# Designing a minibinder against an Alteromonadales SAF domain protein

The target is a SAF domain protein from Alteromonadales, and the sequence used here may be just one domain of it.

Target sequence: MSEIILINNEDNVLICCSPLKKGQEISIDSVKYKLESDLDIGHKIARKALSKGDKVIKYGVSIGSMLSDTEIGQHVHLHNMKSDYISSHTRQSKVGEA

The binder is a helical miniprotein of 81 residues.

Starting sequence: QSRFKKFVKLRTKLIKKAEKEVKKTSDKKVVKIFKKAKKQLKKLLKNGDESQFDSILKRIKVFASYASEYTGNDELYDIIF

A model of the two together, with the target as the first chain:
Amino acid sequence: MSEIILINNEDNVLICCSPLKKGQEISIDSVKYKLESDLDIGHKIARKALSKGDKVIKYGVSIGSMLSDTEIGQHVHLHNMKSDYISSHTRQSKVGEA
Amino acid sequence: QSRFKKFVKLRTKLIKKAEKEVKKTSDKKVVKIFKKAKKQLKKLLKNGDESQFDSILKRIKVFASYASEYTGNDELYDIIF
């Protein structure tokens, strides 16, 4: 059973289907890599080297962009990417009414 | 097809995780709204197939937005969607 999934062939991230451990070997396009941190289910792993400003592609569409360079096999999350998600807490005009 | 099945299984697990976080808010009205959205999404996941992928993604995106809004934790959106 695969512990990571490529959802769309155009994606530059892979998704954890189960909890993974720091130091655990994973295979990305037939090349082995060791995880640098524990990753829980649903987290993203770089499928290839990503540069600052690169779009993060999931489901074949952009979901955000990189804030720093990242190597293959490294964790991609809000510490090194910005999401295209805009919460209602970011839109002050609506939240300002009590 | 097996990729779609793994996708569905993954989303089912993430829905459960999100519900646990929302329940910690203790707002019964919010929890009720969230449970309704969860029920609709699970029905679509159970009965759907790969041809409905875009519709399912839209429902997951809405669900992820609810989880982040109700908990105040934007990281939930990034994980769920």

The site takes in the target's N-terminal segment, the stretch from D40 to K44, K58 and Y59, and residues from H77 onward. All structures and binding changes here are computed from modelled interfaces, and none is measured. Each variant is built on the current lead, initially the starting design, and compared with it.

## K6->R and R11->Y

Q: In the binder's helix 1, K6 rests against target I5, while R11 hydrogen-bonds to target Y59 and lies near the positively charged K58. Does the K6->R, R11->Y variant hold on more tightly?

A: Seemingly yes, by a large predicted margin, and it becomes the current lead. R6 adds hydrogen bonds to the backbone of target M1 and I4. Y11 lies against Y59 and hydrogen-bonds to both it and K58. Backbone anchoring and relief of charge repulsion could each help, but this variant cannot separate them.

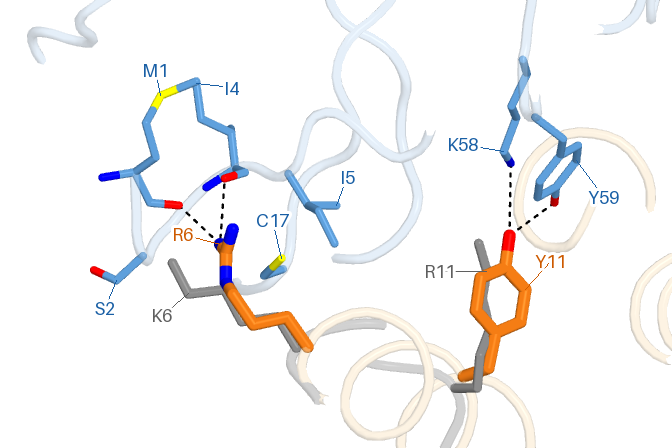
K6->R and R11->Y near target M1, I4, I5, K58 and Y59, with old side chains gray, new ones orange and target residues blue. Dashes in these pictures mark polar contacts in a single prediction; the text counts only contacts that most of the models share.

## I80->F

Q: Binder I80, in helix 4, hydrogen-bonds through its backbone to target Y59. Does the I80->F variant bind less well than the current lead?

A: No, it is predicted to bind about as well, so I80 stays. F80 keeps that bond and adds one to target K58, while binder F7 and I79 lose some packing. Backbone bonds need no particular side chain, which may explain the tolerance.

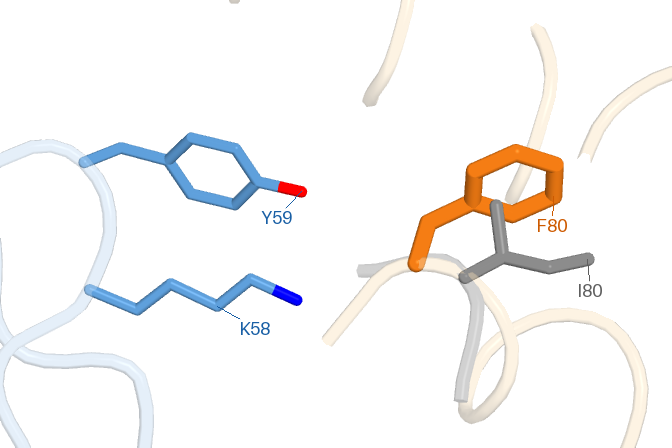
I80->F beside target K58 and Y59.

## F7->V

Q: Binder F7, in helix 1, sits against target I7 and Y59. Is binding impaired by F7->V?

A: Yes, severely in the model, and F7 is retained. V7 still touches I7 but loses Y59. Valine is hydrophobic too, but probably too short to span both residues.

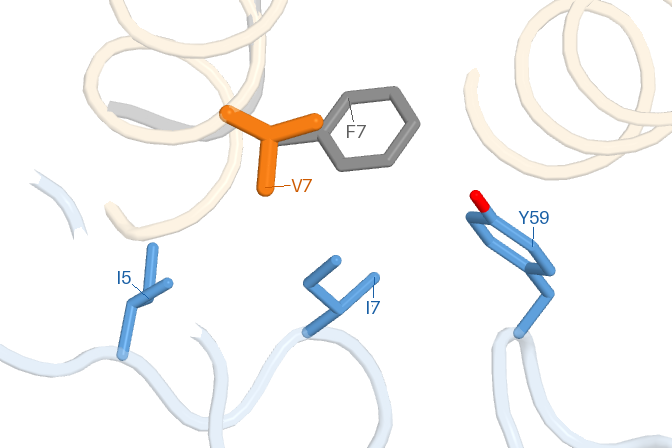
F7->V with target I5, I7 and Y59.

## L57->A and E69->P

Q: In the binder's helix 3, L57 leans on target Y59, and E69 forms a salt bridge with target R91 in the current lead. Which direction does binding move with L57->A and E69->P?

A: Downward, the model predicts, and neither is kept. A57 still meets Y59, while P69 makes no lasting contact. The smaller side chain at 57 or proline's strain on the helix could be responsible, as could the lost salt bridge in part.

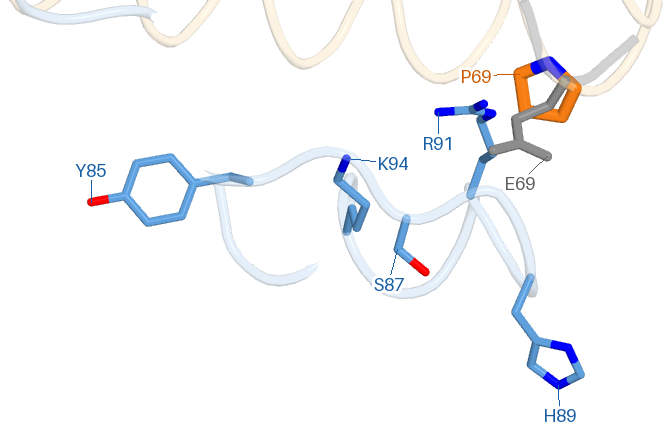
E69->P near target Y85, S87 and R91.

## E69->I and Y77->F

Q: Binder E69 pairs with target R91, and binder Y77, in helix 4, lies on target Y85. What is your best estimate of how E69->I with Y77->F affects binding?

A: They preserve it, by this estimate, and the current lead stands. I69 has no stable partner, while F77 contacts target Y85 and I86. Neither the salt bridge nor the tyrosine hydroxyl looks essential, although a gain at one position could mask a loss at the other.

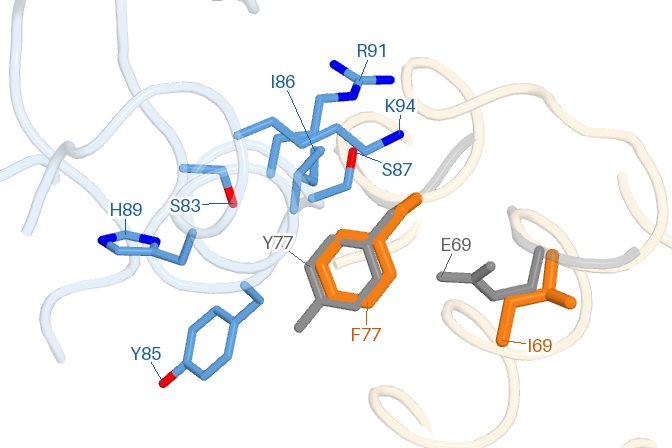
E69->I and Y77->F with target Y85, I86 and R91.

## F81->D

Q: The binder's C-terminal F81 nestles against target Y59 and I63, and its backbone hydrogen-bonds to K58 and Y59. If F81->D were made, would binding suffer?

A: Yes, predicted binding would suffer badly, so F81 remains. D81 keeps the K58 bond and touches I63, but loses Y59 altogether. A small charged group is probably a poor substitute for a ring on this largely nonpolar surface.

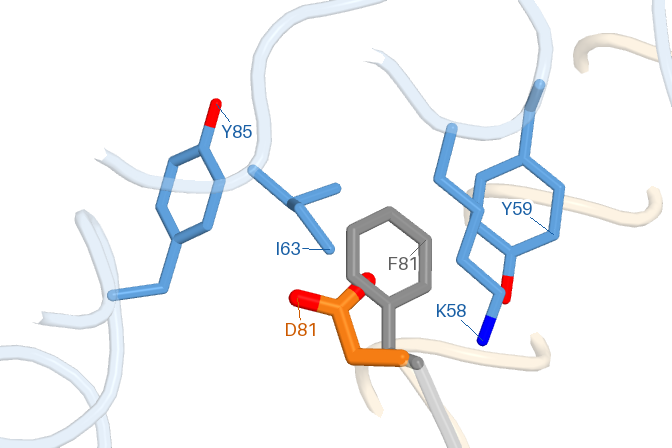
F81->D among target K58, Y59 and I63.

## D78->Q and I79->Q

Q: In the binder's helix 4, D78 forms a salt bridge with target K44, hydrogen-bonds to H77 and touches L78. Binder I79 covers target G42 and H43. Does the D78->Q, I79->Q variant grip more tightly?

A: Seemingly not; its modelled grip stays similar, and the pair is not adopted. Q78 trades the salt bridge and the H77 bond for a hydrogen bond to target S83 and contact with M81. Q79 gains a bond to the backbone of target I41. Gains and losses may cancel.

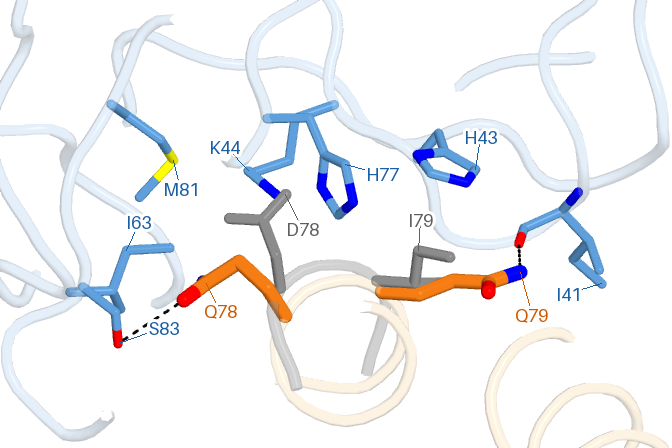
D78->Q and I79->Q near target I41, H43, K44, H77 and S83.

## F7->T

Q: Binder F7 bridges target I7 and Y59. Does the F7->T variant bind less well than the current lead?

A: Yes, it is predicted to bind far less well and is set aside. T7 only grazes target I5 and I7. As with valine, a short branched side chain apparently cannot fill the ring's space.

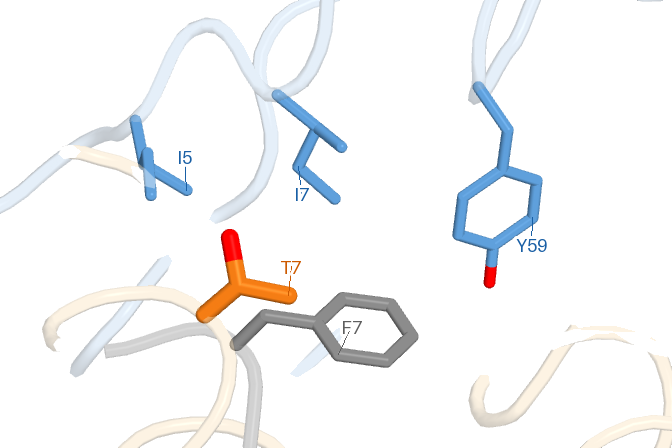
F7->T beside target I5, I7 and Y59.

## K13->V and S68->N

Q: Binder K13, in helix 1, lies along target I41, and binder S68, in helix 3, brushes target Y85. Is binding impaired by K13->V with S68->N?

A: Yes, the computed binding weakens, and both are dropped. V13 still touches I41, while N68 has no consistent contact. These small differences do not explain the decline or show which mutation causes it.

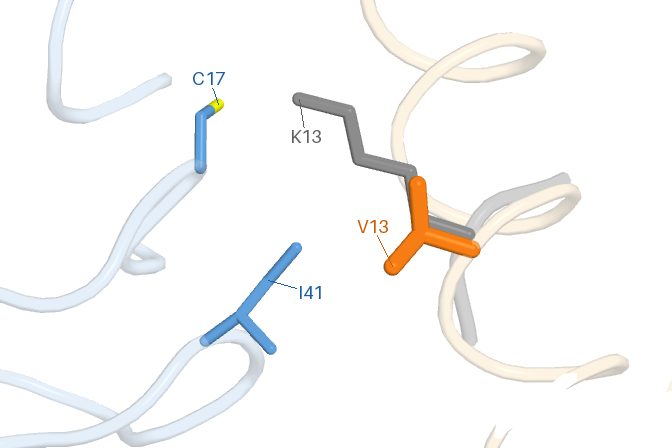
K13->V near target C17 and I41.

## I79->Q

Q: Binder I79 rests on target G42 and H43. Which direction does binding move with I79->Q alone?

A: Upward, according to the model, and this variant becomes the current lead. Q79 keeps contact with H43 and hydrogen-bonds to target D40 and the I41 backbone, though binder D78 loses some contacts. An amide likely suits these polar groups better than a hydrocarbon does. The earlier flat result suggests that D78->Q offsets this benefit.

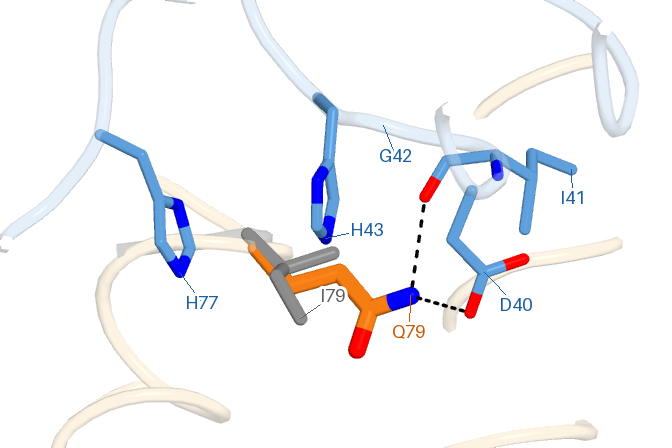
I79->Q with target D40, I41, G42 and H43.

## F7->T with Q79 in place

Q: In the current lead, binder F7 still contacts target I7 and Y59. Would you estimate that F7->T now strengthens, weakens or preserves binding?

A: It weakens it, by this estimate, though less sharply than before, and F7 stays. T7 again makes only glancing contact with I5 and I7, and binder I80 loses its backbone bond to Y59. The ring seems to matter in both backgrounds.

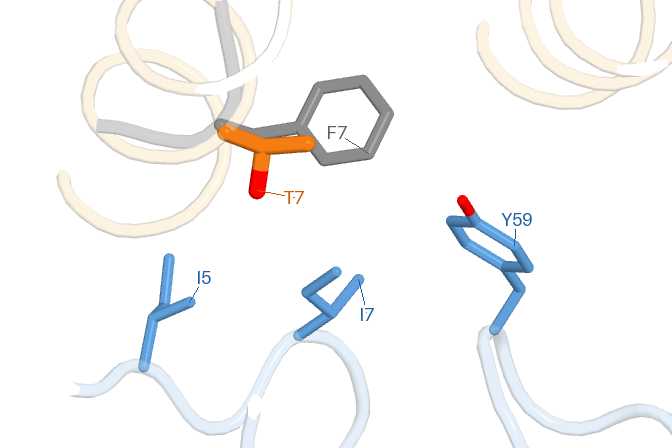
F7->T near target I5, I7 and Y59.

## Y77->L

Q: Binder Y77 sits against target Y85. If Y77->L were made, would binding suffer?

A: Yes, the predicted loss is large, and Y77 is kept. L77 touches Y85 and I86, but the bonds from binder R6 to target M1 and from binder Q79 to target D40 disappear. Since phenylalanine is tolerated alongside E69->I, a flat ring may seat helix 4 better than leucine does.

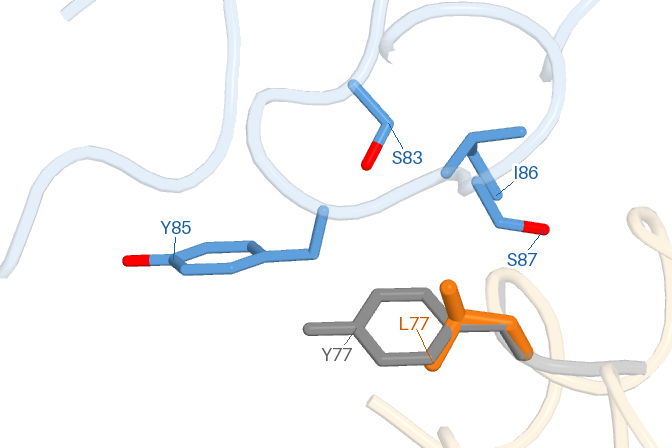
Y77->L beside target Y85 and I86.

## R6->V

Q: Binder R6 now hydrogen-bonds to the backbone of target M1, S2 and I4, and touches I5. Does the R6->V variant hold on more tightly?

A: Seemingly not; its predicted grip loosens, so R6 remains. V6 keeps only the I5 contact. Valine's side chain cannot donate hydrogen bonds, which suggests that arginine's hold on the target backbone is useful.

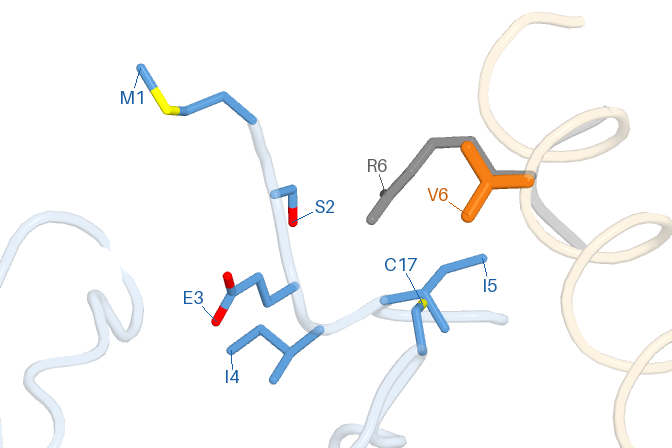
R6->V near target M1, S2, I4 and I5.

## L10->F

Q: Binder L10, in helix 1, fits against target I15 and I41. Does the L10->F variant bind less well than the current lead?

A: Yes, much less well in the model, and L10 stays. F10 additionally reaches target C17 and G42, but binder R3 loses its bond to the target L6 backbone, and binder Q79 its bond to D40. The ring may be too bulky, nudging other residues off their partners. Touching more residues need not mean a better fit.

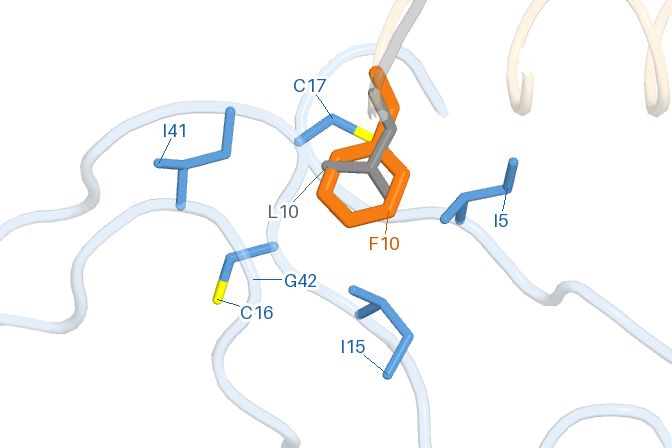
L10->F among target I15, C17, I41 and G42.

## K61->R and F81->D

Q: Binder K61, in helix 3, has no regular target contact, while binder F81 engages target K58, Y59 and I63. Is binding impaired by K61->R with F81->D?

A: Yes, predicted binding falls steeply, and neither is carried forward. R61 merely skims target V61, S62 and I63, and D81 retains only the backbone bond to K58. F81->D alone gives a large drop in the earlier background, so it is the likely cause.

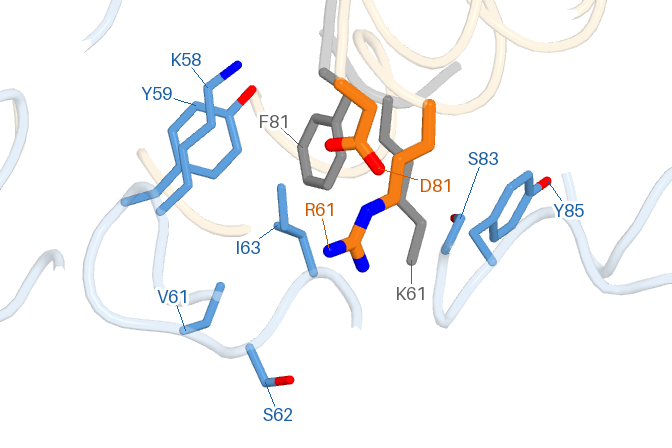
K61->R and F81->D near target K58, Y59, V61, S62 and I63.

## Y77->R

Q: The ring of binder Y77 contacts target Y85. Which direction does binding move with Y77->R?

A: Downward in the prediction, though less steeply than with leucine, and the current lead is unchanged. R77 still lies on Y85, while binder D74 loses a hydrogen bond to target S87. Arginine's flat guanidinium group may partly stand in for an aromatic ring.

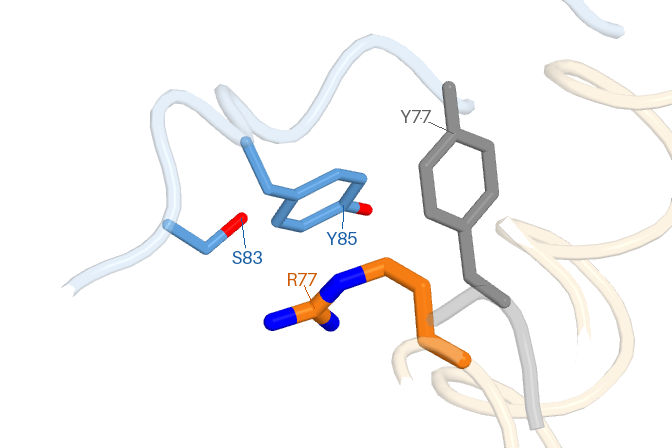
Y77->R beside target S83 and Y85.

## The overall best design

The best design carries K6->R, R11->Y and I79->Q. It is predicted to bind far better than the starting design, with a confidently modelled interface.

Final sequence: QSRFKRFVKLYTKLIKKAEKEVKKTSDKKVVKIFKKAKKQLKKLLKNGDESQFDSILKRIKVFASYASEYTGNDELYDQIF

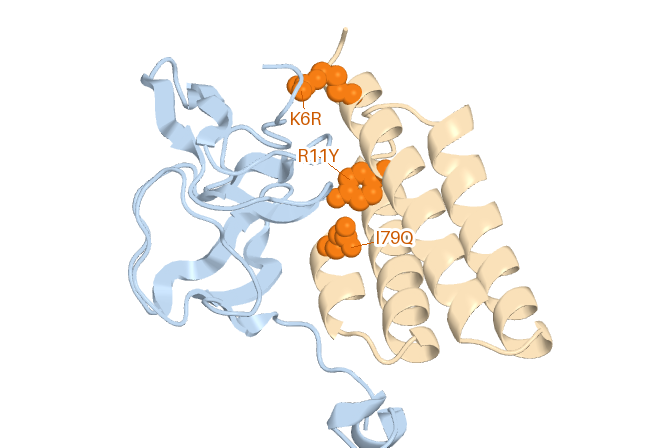
The final complex, with the target pale blue, the binder pale orange and side chains that differ from the start as orange spheres.

## What this target wants from a binder

The predictions favor aromatic side chains at binder positions 7 and 81, flanking target Y59, and at 77, against target Y85. Position 10 does better with leucine than phenylalanine against target I15 and I41.

Around this packing, they favor hydrogen-bonding side chains: arginine at 6 for the target's N-terminal backbone, and glutamine at 79 for target D40 and I41. Tyrosine at 11 appears to suit target K58 and Y59, though it is only tested together with R6. Aspartate at 78, paired with target K44, looks worth keeping. Positions 69 and 80 appear more tolerant, accepting isoleucine (alongside F77) and phenylalanine respectively.

The predictions argue against short side chains at 7, valine at 6, extra bulk at 10, leucine or arginine at 77, and aspartate at 81. They also disfavor L57->A with E69->P and K13->V with S68->N, though only as pairs.